# Designing a minibinder against angiotensin-converting enzyme 2

The target was a protein, or possibly one domain of it, annotated as angiotensin-converting enzyme 2 from the plant group Pentapetalae. Its binding site was a largely helical surface that mixed hydrophobic and charged side chains.

Target sequence: MGESSTSYIRMVQRLIEECIIFKMSKEECMEALSNHANIQPIITSTVWKELEKENKEFFEAYAKSREERGSELETRQGIQKLLLDSFKKDTATSDAYCDNN

Starting binder, 85 residues: PSYSDKEIDEYIKLFRRLFKKVGVDVSDLDIKNITIKELKKAGDKLKKILKKKFGDKIGSPEYKFYIFLLELFVERMEEIIRSNQ

Co-folded model of the target and the binder:
Amino acid sequence: MGESSTSYIRMVQRLIEECIIFKMSKEECMEALSNHANIQPIITSTVWKELEKENKEFFEAYAKSREERGSELETRQGIQKLLLDSFKKDTATSDAYCDNN
Amino acid sequence: PSYSDKEIDEYIKLFRRLFKKVGVDVSDLDIKNITIKELKKAGDKLKKILKKKFGDKIGSPEYKFYIFLLELFVERMEEIIRSNQ
């Protein structure tokens, strides 16, 4: 729990910030980090929730920004498809057990 | 045809911002006018730079995720170049 747990959580937070740069939802981020960084989705979900609590206005605007960009819908679907195809290449985890948010 | 110039420019900016965070400056790459061959060569070069930056941490989750993001960017740009016929 000590230093390595704190360092691990800070690393997860940095990776979530990168996912946000790529316009990923919480669920997309959980899948990407699980498949490509071997991070349990429950850890990602917990850190995401903590970031939301500390940055409510940012995350509310972020969610609305993703919804309001209807003219960019085709681009978002393209990014989501590429991410899903990558997830299917490496899907070895049971999502049902980790998806109790 | 599926992607506007504005969307491509924004995606390239996000990619450059991402790599700048790890100390990798890719601003000298002309990604907008790049060929598929040049793109793959640049991707390989960037992987080597990431390996040097991460050193002993090449197996780390953070390294693996940056490699994934780089490969995703290369695949996306290749798709864009092919669709620009």

The binder met this surface with its helices 1 and 3. Each variant was built from the parent sequence, the best design up to that point. Every structure and effect described here was computed by modelling the complex, and none was measured.

## The contact face of helices 1 and 3

The first variant combined L18F, K21D, P61K and F65Y. In the parent, Leu18 lay against the target's Glu18 and Phe22, Lys21 paired with that glutamate, Pro61 touched the target's Met11 and Ala37, and Phe65 nestled among its Leu15, Cys19, Ala32 and Leu33. The variant was predicted to lose much of its affinity, and no reliable complex emerged. Placing an aspartate opposite a glutamate and a hydroxyl in a hydrophobic patch may both have contributed.

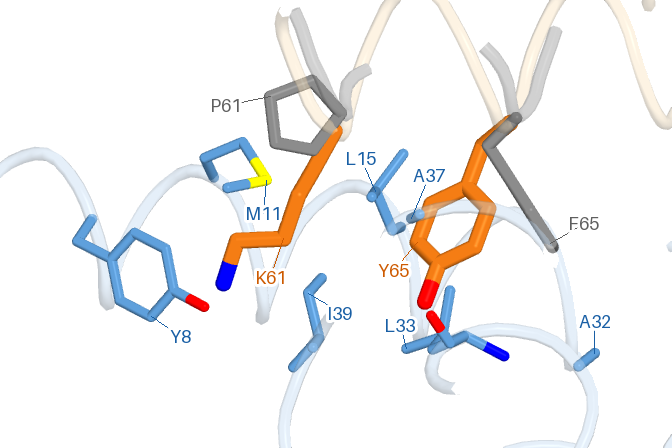
F65Y and P61K overlaid on the parent's pose near the target's Met11, Leu15 and Ala37, with old side chains gray, new ones orange and target residues blue. Here and below, any dashes link polar atoms that lie close in one sampled model; the text counts only contacts that most of the models share.

Next came K64F, F65N and E75Y. Binder Lys64 had only grazed the target's His36 and Asn38, Phe65 filled the hydrophobic patch, and Glu75 had no lasting partner. Carrying these substitutions, the binder was expected to bind far worse, and its placement became uncertain. A small, polar asparagine was probably a poor stand-in for the phenyl ring.

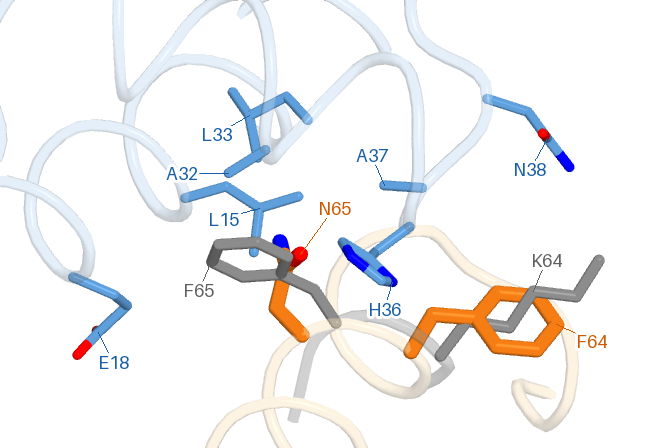
F65N and K64F overlaid on the parent's pose near the target's Leu15, Leu33 and His36.

S2K, E7S, K21H and K64L altered two binder residues with no regular contact, along with the salt-bridging Lys21 and peripheral Lys64. Against the parent, they were predicted to leave a poorer binder, without a dependable pose. Histidine, shorter than lysine and mostly uncharged, may have failed to hold the target's Glu18.

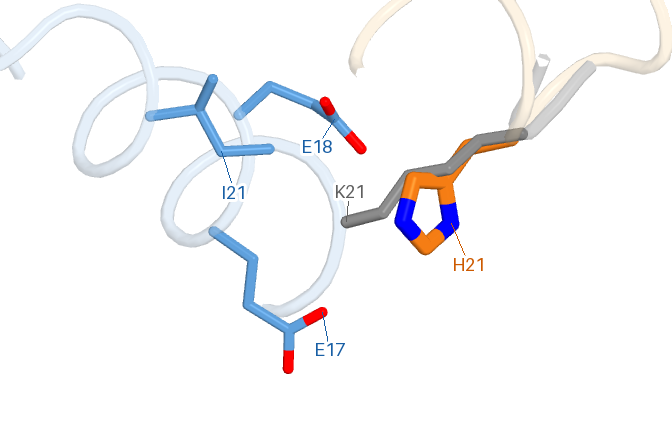
K21H overlaid on the parent's pose beside the target's Glu17, Glu18 and Ile21.

Another variant joined R17A, F65L, Y66F and L69M. Besides the non-contacting Arg17 and the packed Phe65, it replaced binder Tyr66, which hydrogen-bonded to the target's Glu18, and binder Leu69, which rested on its Phe22. Predicted affinity fell steeply, and the binder found no clear position. Phenylalanine lacks the hydroxyl for that hydrogen bond, although reduced packing could have mattered as much.

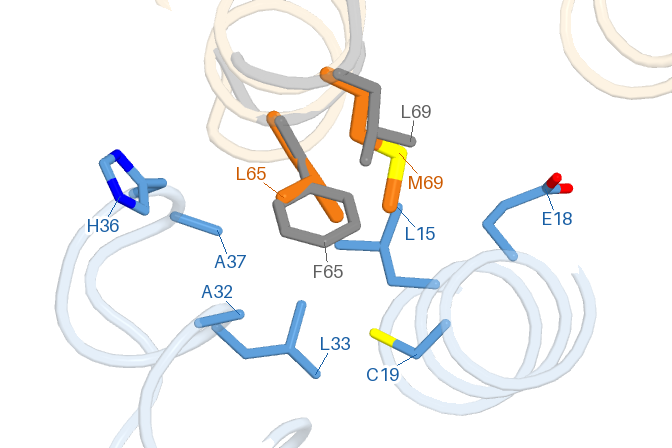
F65L and L69M overlaid on the parent's pose near the target's Leu15, Cys19 and Leu33.

R17K, F19M, A42F and I67A all fell at binder positions with no persistent target contact. This variant was modelled as binding worse than the parent, with an unresolved pose. The contacts offered no explanation, though resizing hydrophobic residues might have disturbed the binder's own fold.

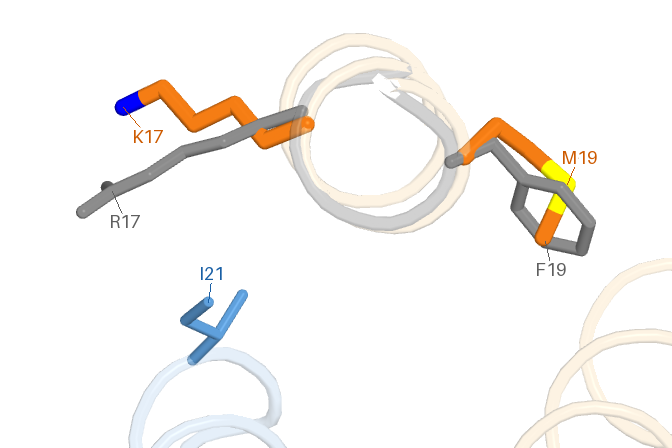
R17K and F19M overlaid on the parent's pose near the target's Ile21.

L18Y, E62D and Y66W replaced binder Leu18 and Tyr66, both neighbors of the target's Glu18, and binder Glu62, which formed a salt bridge with the target's Arg14. They were predicted to leave a much poorer binder, and no trustworthy complex formed. The larger aromatic groups may have crowded the area around the target's Glu18.

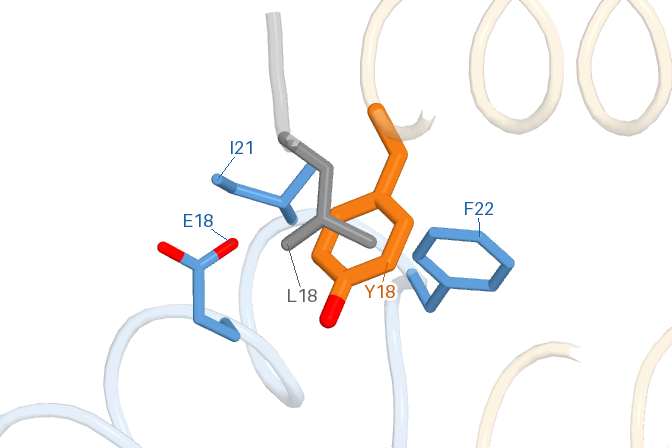
L18Y beside the target's Glu18, Ile21 and Phe22.

L18V and K21R changed the binder leucine lying on the target's Glu18 and Phe22 and the lysine paired with that glutamate. The variant was predicted to gain greatly in affinity and became the parent sequence. In a shifted pose, binder Val18 also reached the target's Ile21, while Arg21 bridged both Glu17 and Glu18 of the target. Binder Tyr3, Glu7 and Tyr11 settled on the target's Ile79. Compact valine may have allowed a closer fit, and arginine's broad guanidinium group suits adjacent carboxylates, but neither substitution was tested alone.

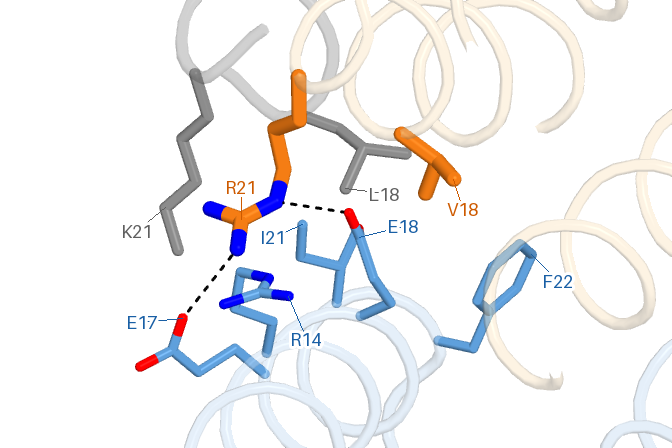
K21R and L18V beside the target's Glu17, Glu18, Ile21 and Phe22.

## The hydrophobic patch and the interface rim

The new parent received L39I, F65I and Q85N. Of these binder residues only Phe65 touched the target, now at Leu15, Leu33, His36, Ala37 and Phe87. The binder was expected to bind worse with these changes. Its Ile65 kept the target's Leu15, Leu33 and Ala37 but lost the others, and the binder shifted off the target's Ile79. Isoleucine probably covered the patch less fully than a ring.

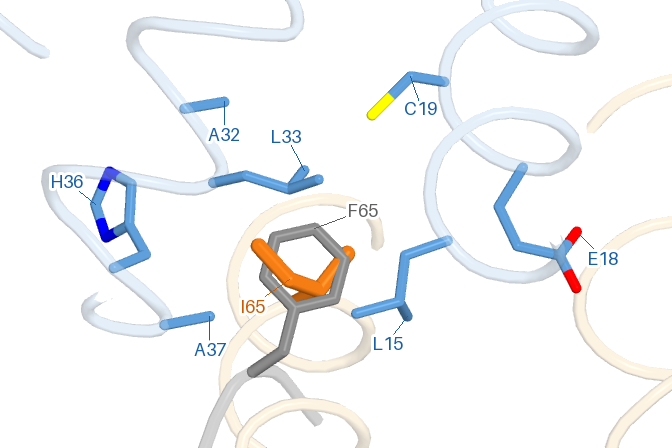
F65I among the target's Leu15, Leu33, His36 and Ala37.

K64G and R76K replaced binder Lys64, at the edge of the target's His36, and binder Arg76, which packed against the target's Leu82 and hydrogen-bonded to its Ser86. The pair was predicted to weaken binding. The pose moved, and binder Lys76 lost those partners and sat near the target's own Arg76, a like charge. Glycine may also have destabilized helix 3.

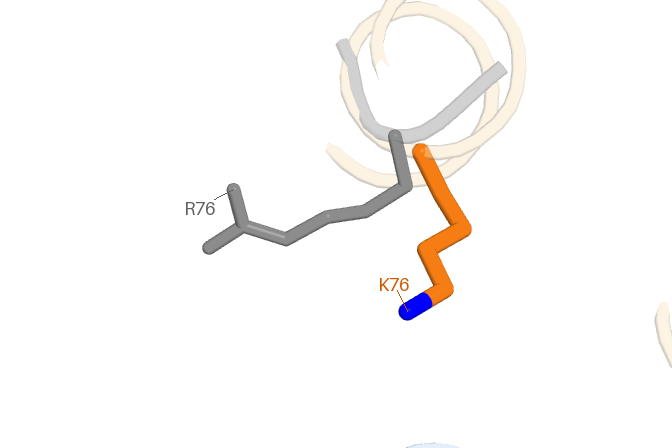
R76K, with the parent binder overlaid on the new pose and no target residue close enough to show.

I8R, E10L, I67V and E79I involved little direct contact: binder Ile8 brushed the target's Ile79, and binder Glu79 its Leu82. The variant was predicted to lose affinity sharply. Binder Leu10 reached the target's Arg76, but the pose shifted and helix 1 left the target's Ile79. These contacts did not readily account for so large a loss.

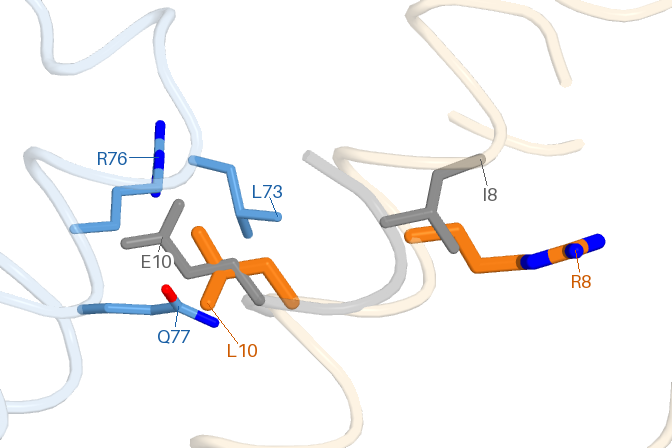
E10L and I8R near the target's Leu73, Arg76 and Gln77, with the parent binder overlaid on the new pose.

## The middle of helix 1

S2L, L14D and Q85N changed two non-contacting residues near the binder's ends and its Leu14, which leaned on the target's Ile21. This variant was modelled as binding better and became the parent sequence. Binder Asp14 packed against the target's Ile21 and Phe22 and formed a salt bridge with its Lys23. As the pose shifted away from the target's Ile79, binder Tyr11 found the target's Phe22, and binder Phe65 regained its Cys19 and Ala32. The new charge pair was the likeliest cause, though it was not isolated.

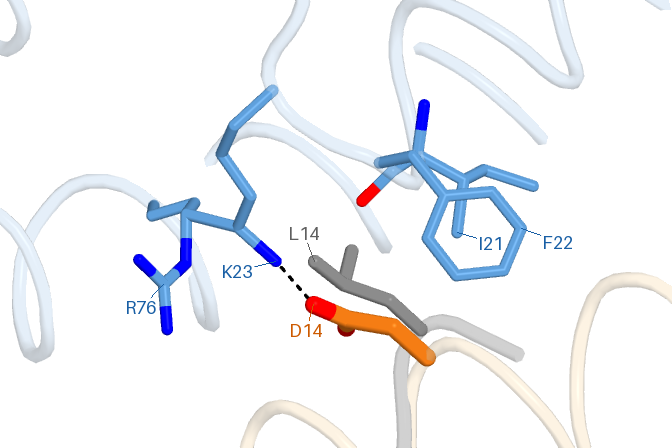
L14D beside the target's Ile21, Phe22 and Lys23, with the parent binder overlaid on the new pose.

R17I, R21Q and E62D followed. Binder Arg17 had rested on the target's Ile21 and Leu84, Arg21 had bridged its Glu17 and Glu18, and Glu62 had touched its Met11. The result was predicted to be a far poorer binder. Binder Ile17 and Gln21 made only glancing contacts, while Asp62 gained a salt bridge to the target's Arg14. That gain apparently could not offset losing the positive charge opposite the glutamates.

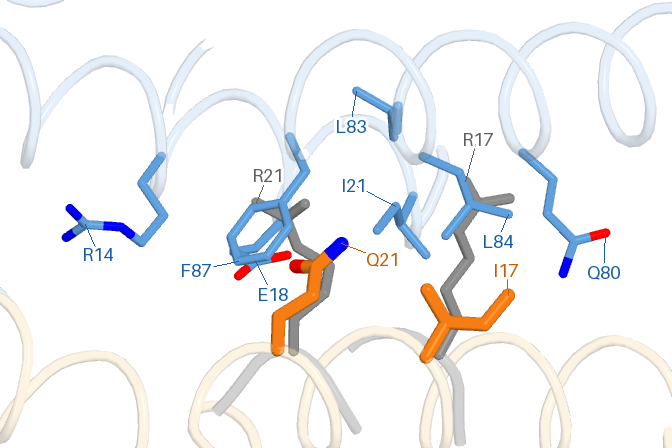
R21Q and R17I near the target's Glu18, Ile21 and Leu84.

V18A, R21E, E62R and L69M replaced binder Val18 and Leu69, both on the target's Phe22, together with the bridging Arg21 and with Glu62 beside the target's Met11. Predicted affinity dropped heavily, and no credible pose remained. The charge reversals would have set glutamate against the target's glutamates and arginine near its Arg14, making repulsion a plausible cause.

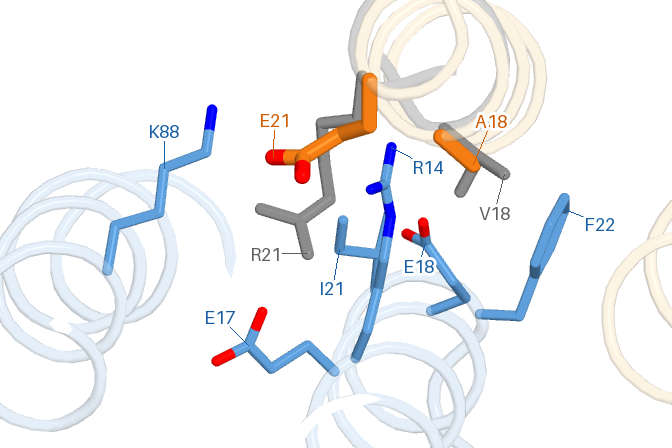
R21E and V18A overlaid on the parent's pose near the target's Glu17, Glu18 and Phe22.

## Helix 3 near the target's His36

P61G and F65M changed binder Pro61, on the target's Met11 and Ala37, and binder Phe65, spread across the hydrophobic patch. The binder carrying them was expected to bind worse. Gly61 no longer reached the target's Met11, and Met65 held only its Leu15, Ala32 and Leu33. Both substitutions probably sacrificed rigid, well-fitted packing.

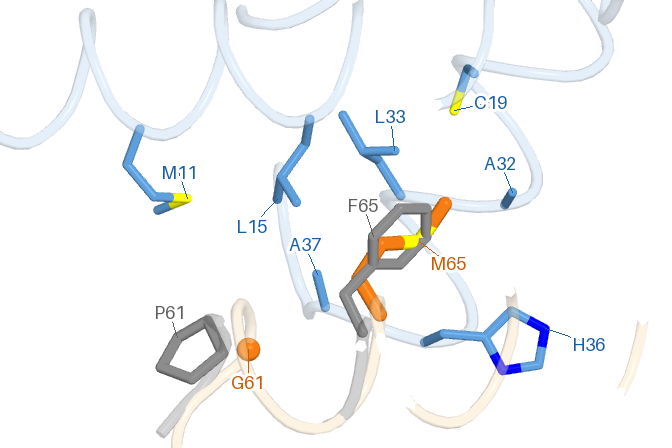
F65M and P61G near the target's Met11, Leu15, Leu33 and Ala37.

P1S, G55K, F68Y and L72T altered two non-contacting binder loop residues, plus Phe68, which lay on the target's His36, and Leu72, which skimmed its Met24. They were predicted to give a better binder, which became the parent sequence. Binder Tyr68 kept the contact with the target's His36, and Thr72 had no steady partner. No new contact explained the gain, although more polar side chains may have suited this rim.

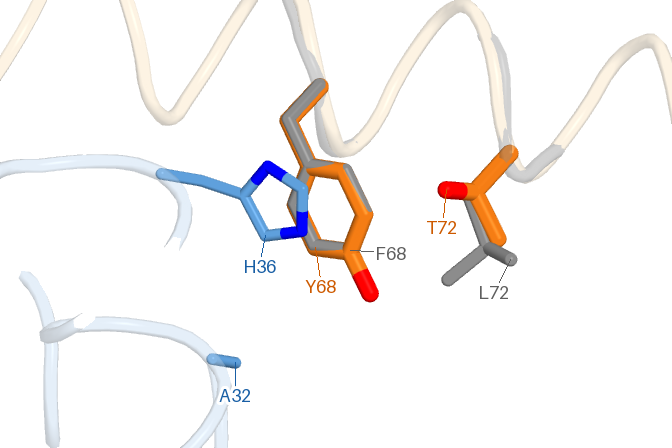
F68Y and L72T near the target's Ala32 and His36, with the parent binder overlaid on the new pose.

R17K and K64S replaced binder Arg17, on the target's Ile21, and binder Lys64, at the fringe of its His36. The variant was predicted to keep roughly the parent's affinity and was not carried forward. Binder Lys17 packed as arginine had, Ser64 remained marginal, and binder Glu10 paired with the target's Lys23. Both positions seemed to tolerate these changes.

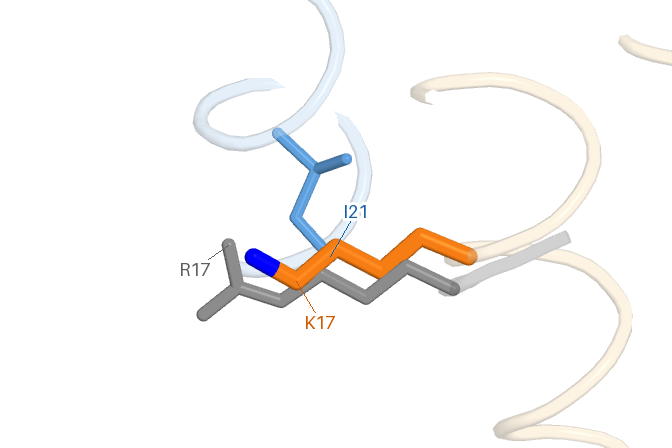
R17K beside the target's Ile21.

## The interface as a whole

The best design carried L18V and K21R, then S2L, L14D and Q85N, then P1S, G55K, F68Y and L72T. It had a confidently modelled interface and was predicted to bind far better than the starting binder.

Final sequence: SLYSDKEIDEYIKDFRRVFKRVGVDVSDLDIKNITIKELKKAGDKLKKILKKKFKDKIGSPEYKFYIYLLETFVERMEEIIRSNN

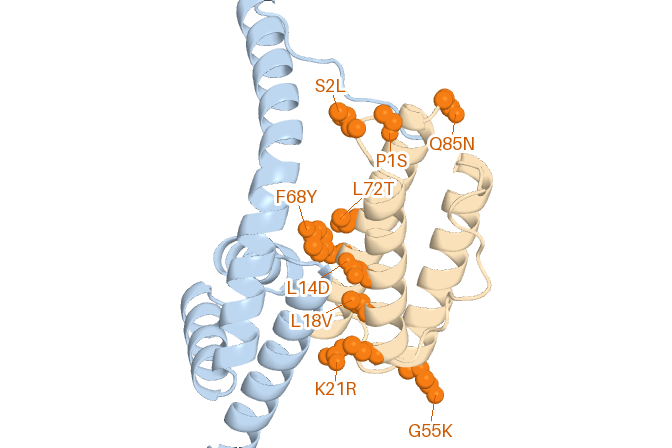
The final complex, with the target pale blue, the binder pale orange and side chains that differ from the start as orange spheres.

On helix 1, the predictions favored arginine at binder position 21 opposite the target's Glu17 and Glu18, compact valine at 18 against its Ile21 and Phe22, and aspartate at 14 beside its Lys23. Binder Tyr11, Phe15 and Leu69 completed the hydrophobic cover of the target's Phe22, and binder Glu7 paired with the target's Arg76.

On helix 3, they favored phenylalanine at 65 in the target's patch of Leu15, Cys19, Ala32, Leu33 and Ala37, with binder Pro61 alongside. They also favored tyrosine at 66, hydrogen-bonded to the target's Glu18, and an aromatic ring at 68 against its His36.

The predictions argued against neutral or acidic residues at binder position 21, aromatic bulk at 18 and every replacement tried for Phe65. Because substitutions always came in groups, these preferences remained inferences about the individual positions.